Student: The target is a CAP domain-containing protein from Actinomycetes: MHATPSANSPATLDAVAGARAQILTLVNQQRATAGCKALTASSSLDKLAQNFSDDMAARGFFDHTDPDGHTPWDRAKALGITNLGGENIARGQSDAEAVMTAWMNSPGHRANILDCDYTTLGVGIHFGPGGPWWTQDFGF

The starting design is a 94-residue minibinder: MEEFLRAVQALADSGLSDEEAVRRFNETMDAARERIENAFRREIARELIEAGEITEETENPPLGFSEDRYAVLKQFRRMRHKLVQRLKRLLAAR

Co-folded model of the target and the binder:
Amino acid sequence: MHATPSANSPATLDAVAGARAQILTLVNQQRATAGCKALTASSSLDKLAQNFSDDMAARGFFDHTDPDGHTPWDRAKALGITNLGGENIARGQSDAEAVMTAWMNSPGHRANILDCDYTTLGVGIHFGPGGPWWTQDFGF
Amino acid sequence: MEEFLRAVQALADSGLSDEEAVRRFNETMDAARERIENAFRREIARELIEAGEITEETENPPLGFSEDRYAVLKQFRRMRHKLVQRLKRLLAAR
């Protein structure tokens, strides 16, 4: 008899924290090659991104707009975040290197990662069947 | 753009504290964003009505998120950022 680990289990939270840190490292490696300053992790943007990855998994959608019609900027406002500039999402890549490769091969996603005006980053990941669901939120 | 530059200058000249001037400018930009959103909602709804996909009686239609809408809102947020930075520079110089 085995219970499936919950999204809040210690093992799942460790995996999310590890992947979040790895995404920041990989983003900053790419930014260095473009001459941009490194992004700083933001706990408020992490919460924004994590809530969204969780919601995409829970409600089974994949779009910048949620089923209630809220944009990334609406969701940011609800959390008191005023500096959101852009968002990348992805679904299905198994680890941070795979998702970063996919984003860097997509001109629109790459443009967010290499935008030198951004200063902060939040990352959310929801592991599970049909996923993982990845979210990056960039702040000015 | 000129309307927003005038608002920046007026707030810089207002005698308000730096924090209050920035807060009031962000309120102005929030109202402008809402006008942009409402224009998109009306345009998308009209097109769906003409296509027969919804009616004028449909409440809270699932209008979706177009790449055009995303691009406009992203550009608006960049503009807001630049204008807030301009306001902060003017406030620091007084």

What is the site like?

Tutor: A helical stretch of the target presents Trp73, Asp74 and Lys77. Its loops supply Asp63, Thr71, Thr82, Phe140 and an acidic pair, Asp115 and Asp117. The binder faces them mainly with helix 3. Every structure and binding effect we discuss is predicted by computation, not measured. Each mutant is compared with the template, the best design so far.

Student: What does Glu53→Leu do in the binder's loop?

Tutor: It ranks about level with the template, which stays. Neither side chain makes steady contact with the target, which may be why trading charge for a hydrophobic group matters little.

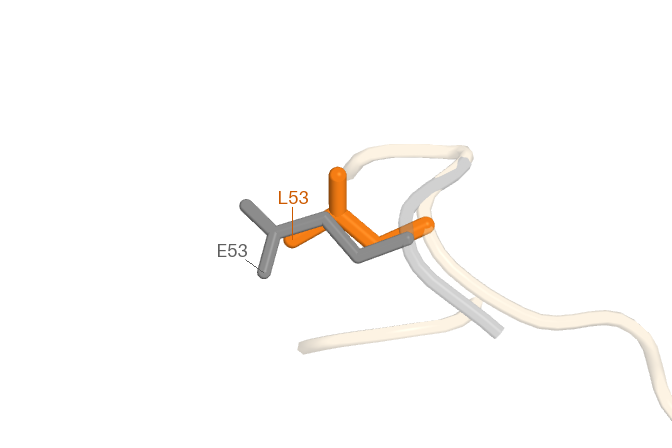
Glu53→Leu, with the old binder overlaid on the new pose; close-ups show old side chains gray, new ones orange and target residues blue, though none is near enough here. These views use one predicted model apiece and draw its polar contacts as dashes; the text goes by what most predictions agree on, which may be fewer bonds.

Student: And Arg77→Lys, in helix 3?

Tutor: That scores far below the template. Arginine lies against the target's Trp73 and hydrogen-bonds to its Thr82 backbone. With lysine, the complex cannot be modelled reliably, so the cause is unclear, but keeping the charge is evidently not enough.

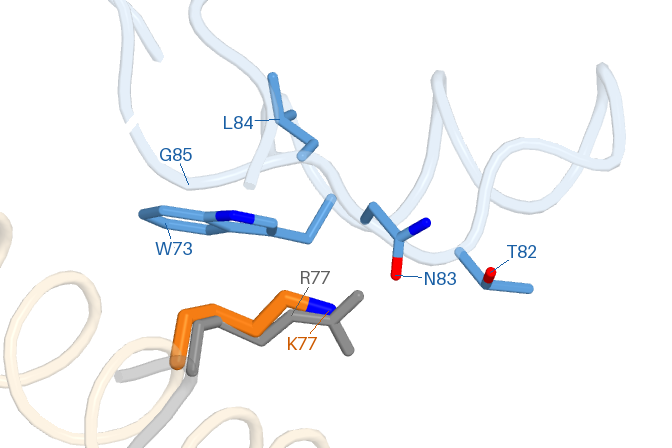
Arg77→Lys beside target Trp73, Thr82 and Leu84.

Student: How about Gly64→Ser in the loop?

Tutor: It ranks far better and becomes the template. Glycine has no lasting contact, whereas serine hydrogen-bonds to target Asp63. Elsewhere, binder Glu37 meets target Thr71, binder Arg41 forms a salt bridge with target Asp74, and binder Arg77 reaches target Leu84. Serine, less flexible and bearing a hydroxyl, may steady the loop and help seat the helices.

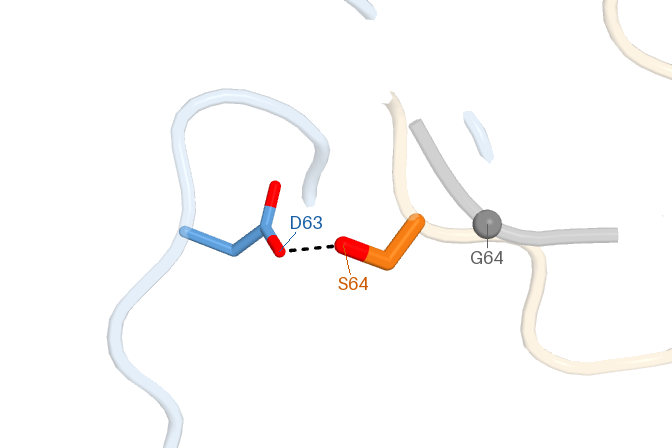
Gly64→Ser with target Asp63.

Student: What happens with Arg80→Thr in helix 3?

Tutor: This mutant scores above the template and replaces it. Arginine's hydrogen bond to the target's Thr82 backbone goes, and threonine makes no steady contact. However, Asn26 and Asp30 in binder helix 2 now rest on target Thr82 and Lys77, respectively, so the benefit may be indirect.

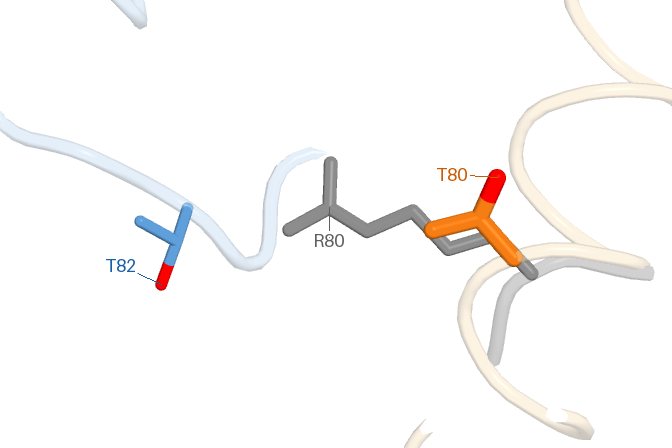
Arg80→Thr near target Thr82.

Student: And Tyr70→Asn, in the same helix?

Tutor: It ranks far worse. The tyrosine ring sits against the target's His64, Pro72 and Trp73, and the mutant has no dependable pose. That leaves open whether the trouble is losing the ring or introducing asparagine.

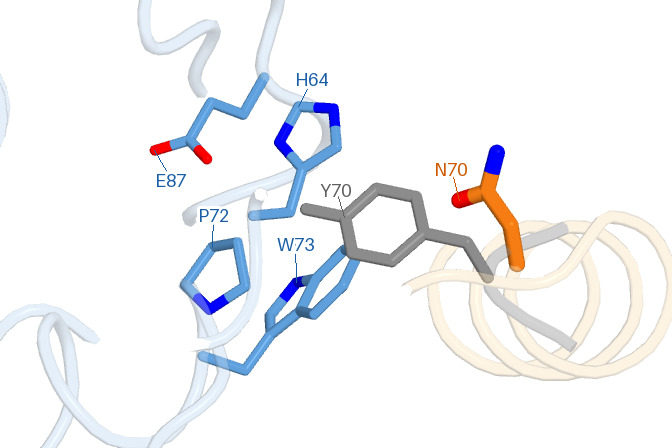
Tyr70→Asn with target His64, Pro72, Trp73 and Glu87.

Student: Farther along helix 3, what about His81→Val?

Tutor: Valine scores far below histidine. Both touch target Phe140, so the contacts alone don't explain it. Perhaps a flat ring fits against phenylalanine better than a branched side chain does.

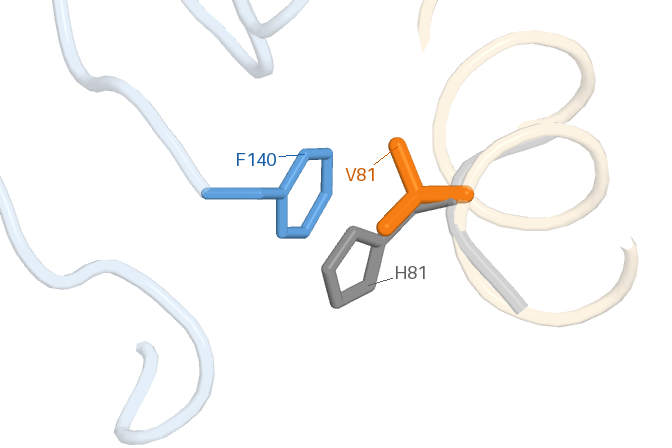
His81→Val beside target Phe140.

Student: How does Arg78→Asn fare, also in helix 3?

Tutor: It ranks far worse. Arginine forms salt bridges with target Asp115 and Asp117 while leaning on Phe140. Short, neutral asparagine keeps only the Phe140 contact, and binder Asn26, Asp30 and Arg33 lose packing too.

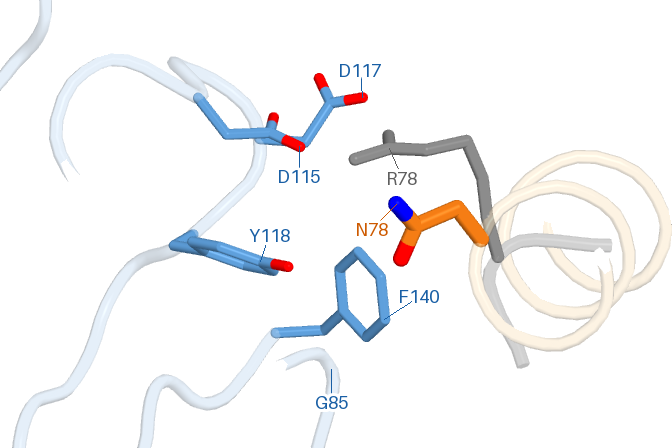
Arg78→Asn with target Asp115, Asp117 and Phe140.

Student: And Arg78→Met?

Tutor: This also falls far below the template. Methionine is long and still meets target Phe140, but cannot form the salt bridges. Hydrophobic bulk seems a poor replacement beside the acidic pair.

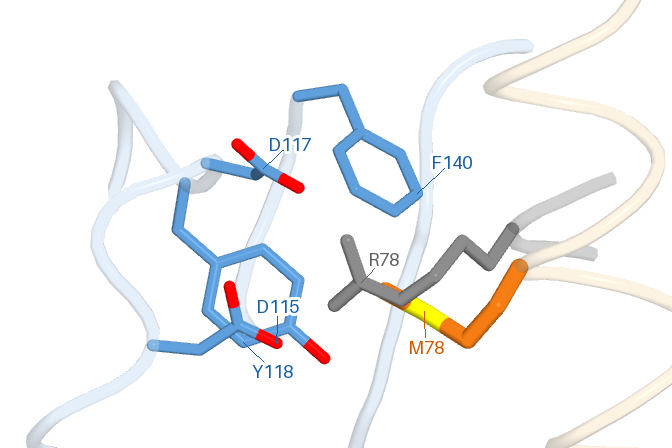
Arg78→Met with target Asp115, Asp117, Tyr118 and Phe140.

Student: What if Phe65→Leu in the loop accompanies Arg78→Lys?

Tutor: The pair ranks worse. Lysine retains both salt bridges and the contact with target Phe140. Leucine only grazes target Thr71, where phenylalanine rests, and binder helix 2 loses some packing. Either substitution could be responsible.

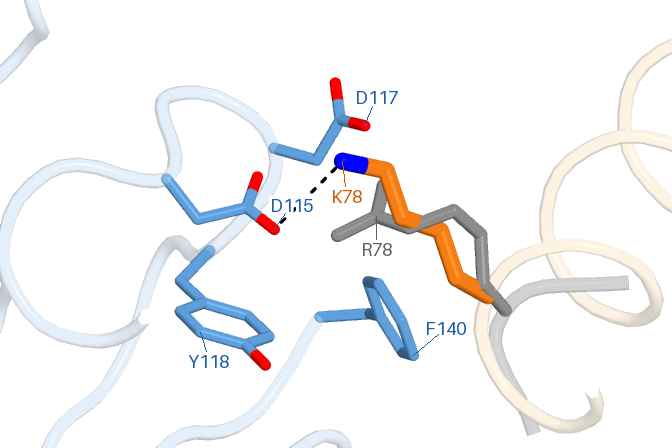
Arg78→Lys with target Asp115, Asp117 and Phe140.

Student: What about Arg78→Glu alone?

Tutor: It scores below the template. The salt bridges and the contact with target Phe140 vanish, and a negative charge sits near target Asp115, probably repelling it. The contacts don't explain why this costs less than asparagine or methionine.

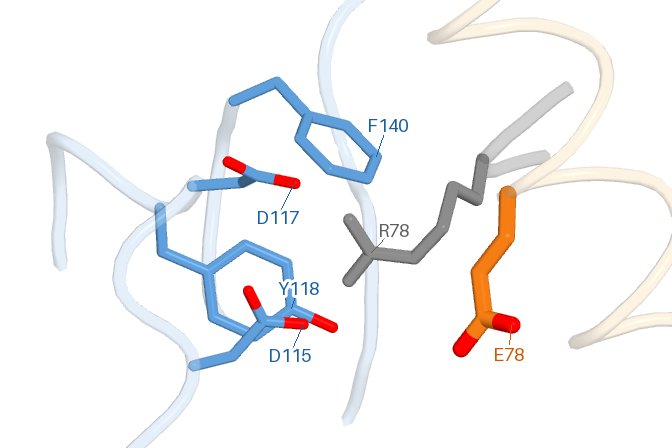
Arg78→Glu with target Asp115, Asp117 and Phe140.

Student: And His81→Ile?

Tutor: That ranks far worse. Isoleucine loses histidine's contact with target Phe140 and merely brushes Thr82. The binder shifts, and its Tyr70 leaves target Pro72. Like valine, isoleucine branches next to the backbone, which may suit this helical position poorly.

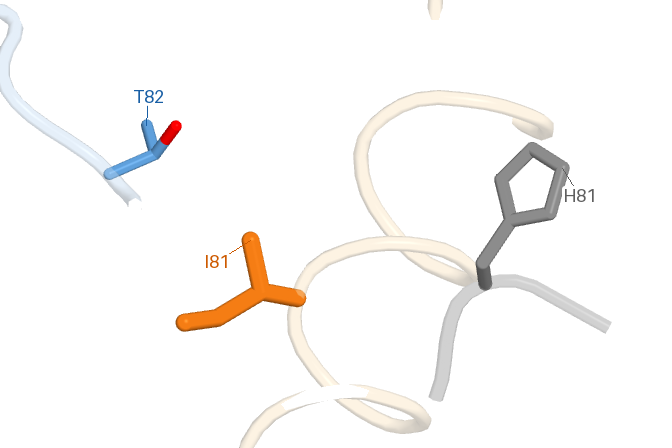
His81→Ile near target Thr82, with the old binder overlaid on the new pose.

Student: What comes of Arg77→Ala together with Thr80→Arg?

Tutor: The mutant ranks better and becomes the template, with position 80 back to its starting residue. Ala77 still touches target Trp73 but gives up arginine's hydrogen bonds to the target backbone at Thr82 and Leu84. Arg80 only skims that Thr82. Those bonds are thus dispensable here. Alanine's preference for helices might help, but neither substitution can be credited alone.

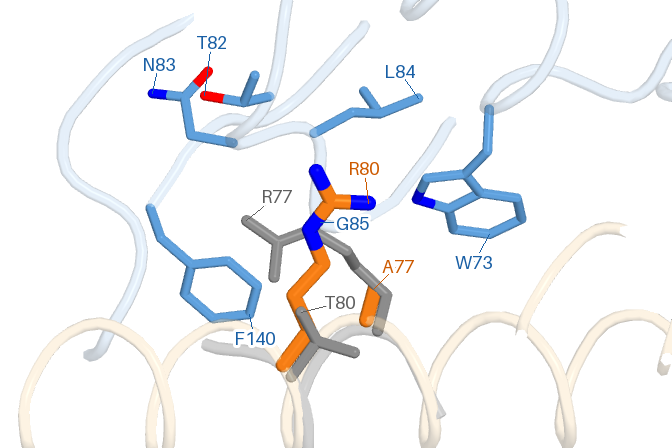
Arg77→Ala and Thr80→Arg with target Trp73, Thr82, Leu84 and Phe140.

Student: In helix 2, what does Asn26→Asp do?

Tutor: The ranking is essentially unchanged, so the template keeps asparagine. The two similarly shaped side chains both lie against target Thr82, and the added charge seems unimportant.

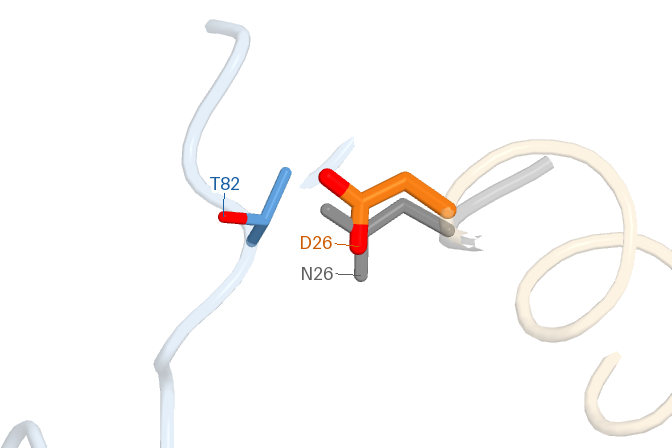
Asn26→Asp beside target Thr82.

Student: And Asp30→Thr in helix 2 with Leu73→Ala in helix 3?

Tutor: Together they score far below the template. Position 30 still meets target Lys77. Leucine spans target Thr71 and Trp73, whereas alanine reaches only Trp73, and binder Glu37 also loses its hold on Thr71. Poorer packing there is a plausible cause, despite new hydrogen bonds elsewhere, though the substitutions aren't separated.

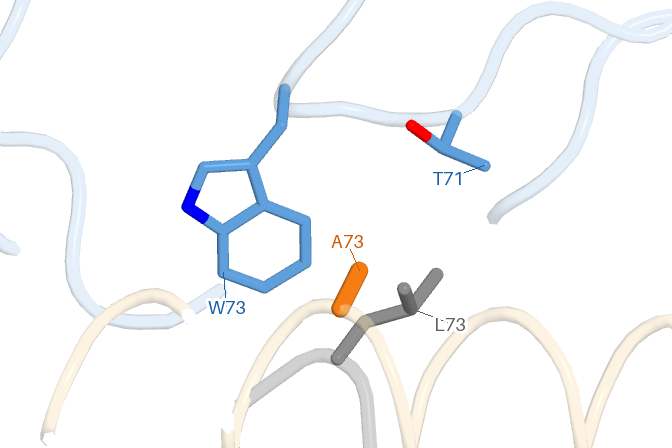
Leu73→Ala with target Thr71 and Trp73.

Student: How does Tyr70→Asp compare?

Tutor: It scores about the same, and tyrosine stays. Aspartate hardly reaches target His64, giving up the ring's packing and a hydrogen bond to the target's Glu87 backbone. The contacts don't explain this tolerance. Asparagine ranks far worse on an earlier template, but here the ring is not required.

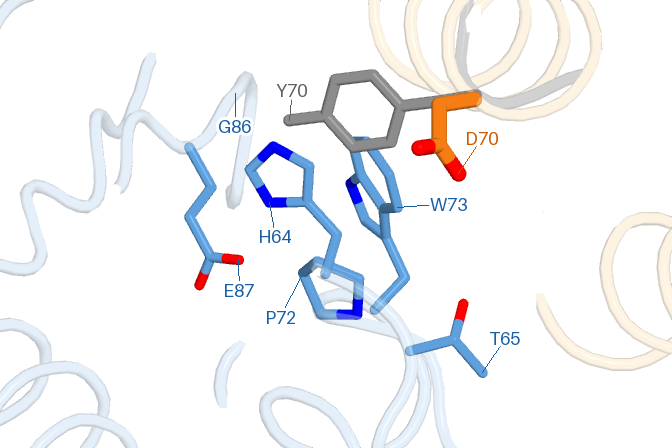
Tyr70→Asp with target His64, Pro72, Trp73 and Glu87.

Student: What about Phe65→His in the loop?

Tutor: Histidine ranks worse. The smaller, more polar ring loses phenylalanine's contact with target Thr71, while binder Arg41 loses its links to target Gly69 and Asp74. Phenylalanine may help keep this part of the interface in place.

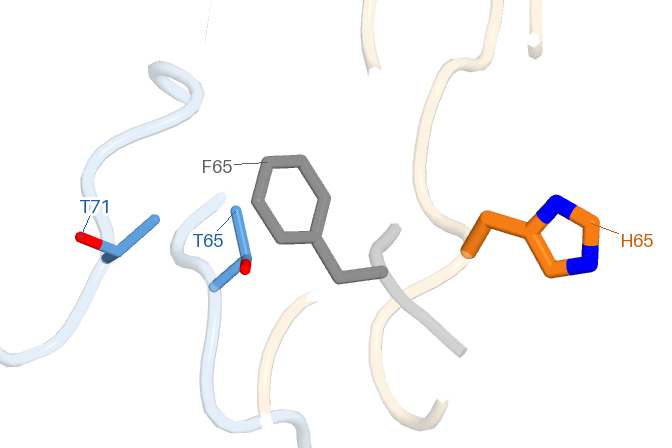
Phe65→His near target Thr65 and Thr71.

Student: And Arg41→Tyr in helix 2 with Lys74→Ser in helix 3?

Tutor: That mutant scores far below the template. Tyrosine loses arginine's salt bridge to target Asp74 and hydrogen bond to the Gly69 backbone. Serine still touches target Trp73 but lacks lysine's hydrogen bond to Asn112. Binder Ser64 also lets go of target Asp63. These polar losses probably matter, though each substitution's share is unknown.

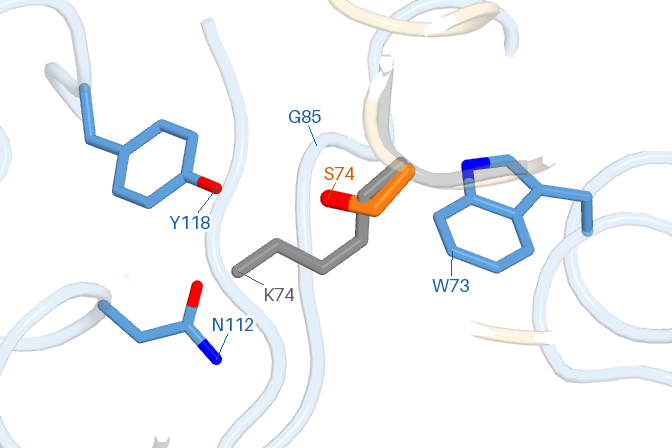
Lys74→Ser with target Trp73, Gly85, Asn112 and Tyr118.

Student: Which design ranks best overall?

Tutor: The one that differs from the start by Gly64→Ser and Arg77→Ala: MEEFLRAVQALADSGLSDEEAVRRFNETMDAARERIENAFRREIARELIEAGEITEETENPPLSFSEDRYAVLKQFARMRHKLVQRLKRLLAAR

It ranks far better than the start, and its interface is predicted with confidence.

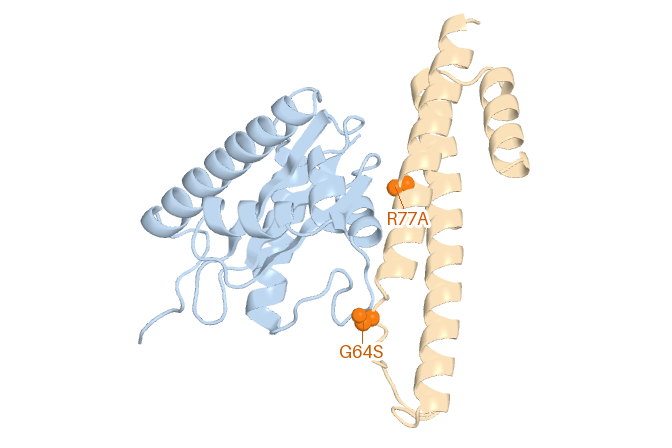
The final complex, target pale blue and binder pale orange, with Ser64 and Ala77 as orange spheres.

Student: So what does this target want from a binder?

Tutor: In the binder's loop, the predictions favor Ser64 hydrogen-bonding to target Asp63, and Phe65 against target Thr71. In helix 3, they favor a long, positive Arg78 for the target's acidic pair and the His81 ring for its Phe140. Combined substitutions suggest, less firmly, keeping binder Leu73 and Lys74 over target Trp73 with a small Ala77 alongside, and binder Arg41 opposite target Asp74.

On the binder, they disfavor neutral or acidic residues at 78, valine or isoleucine at 81, histidine at 65, lysine at 77 and asparagine at 70. Leucine at 53 and aspartate at 26 or 70 make little predicted difference.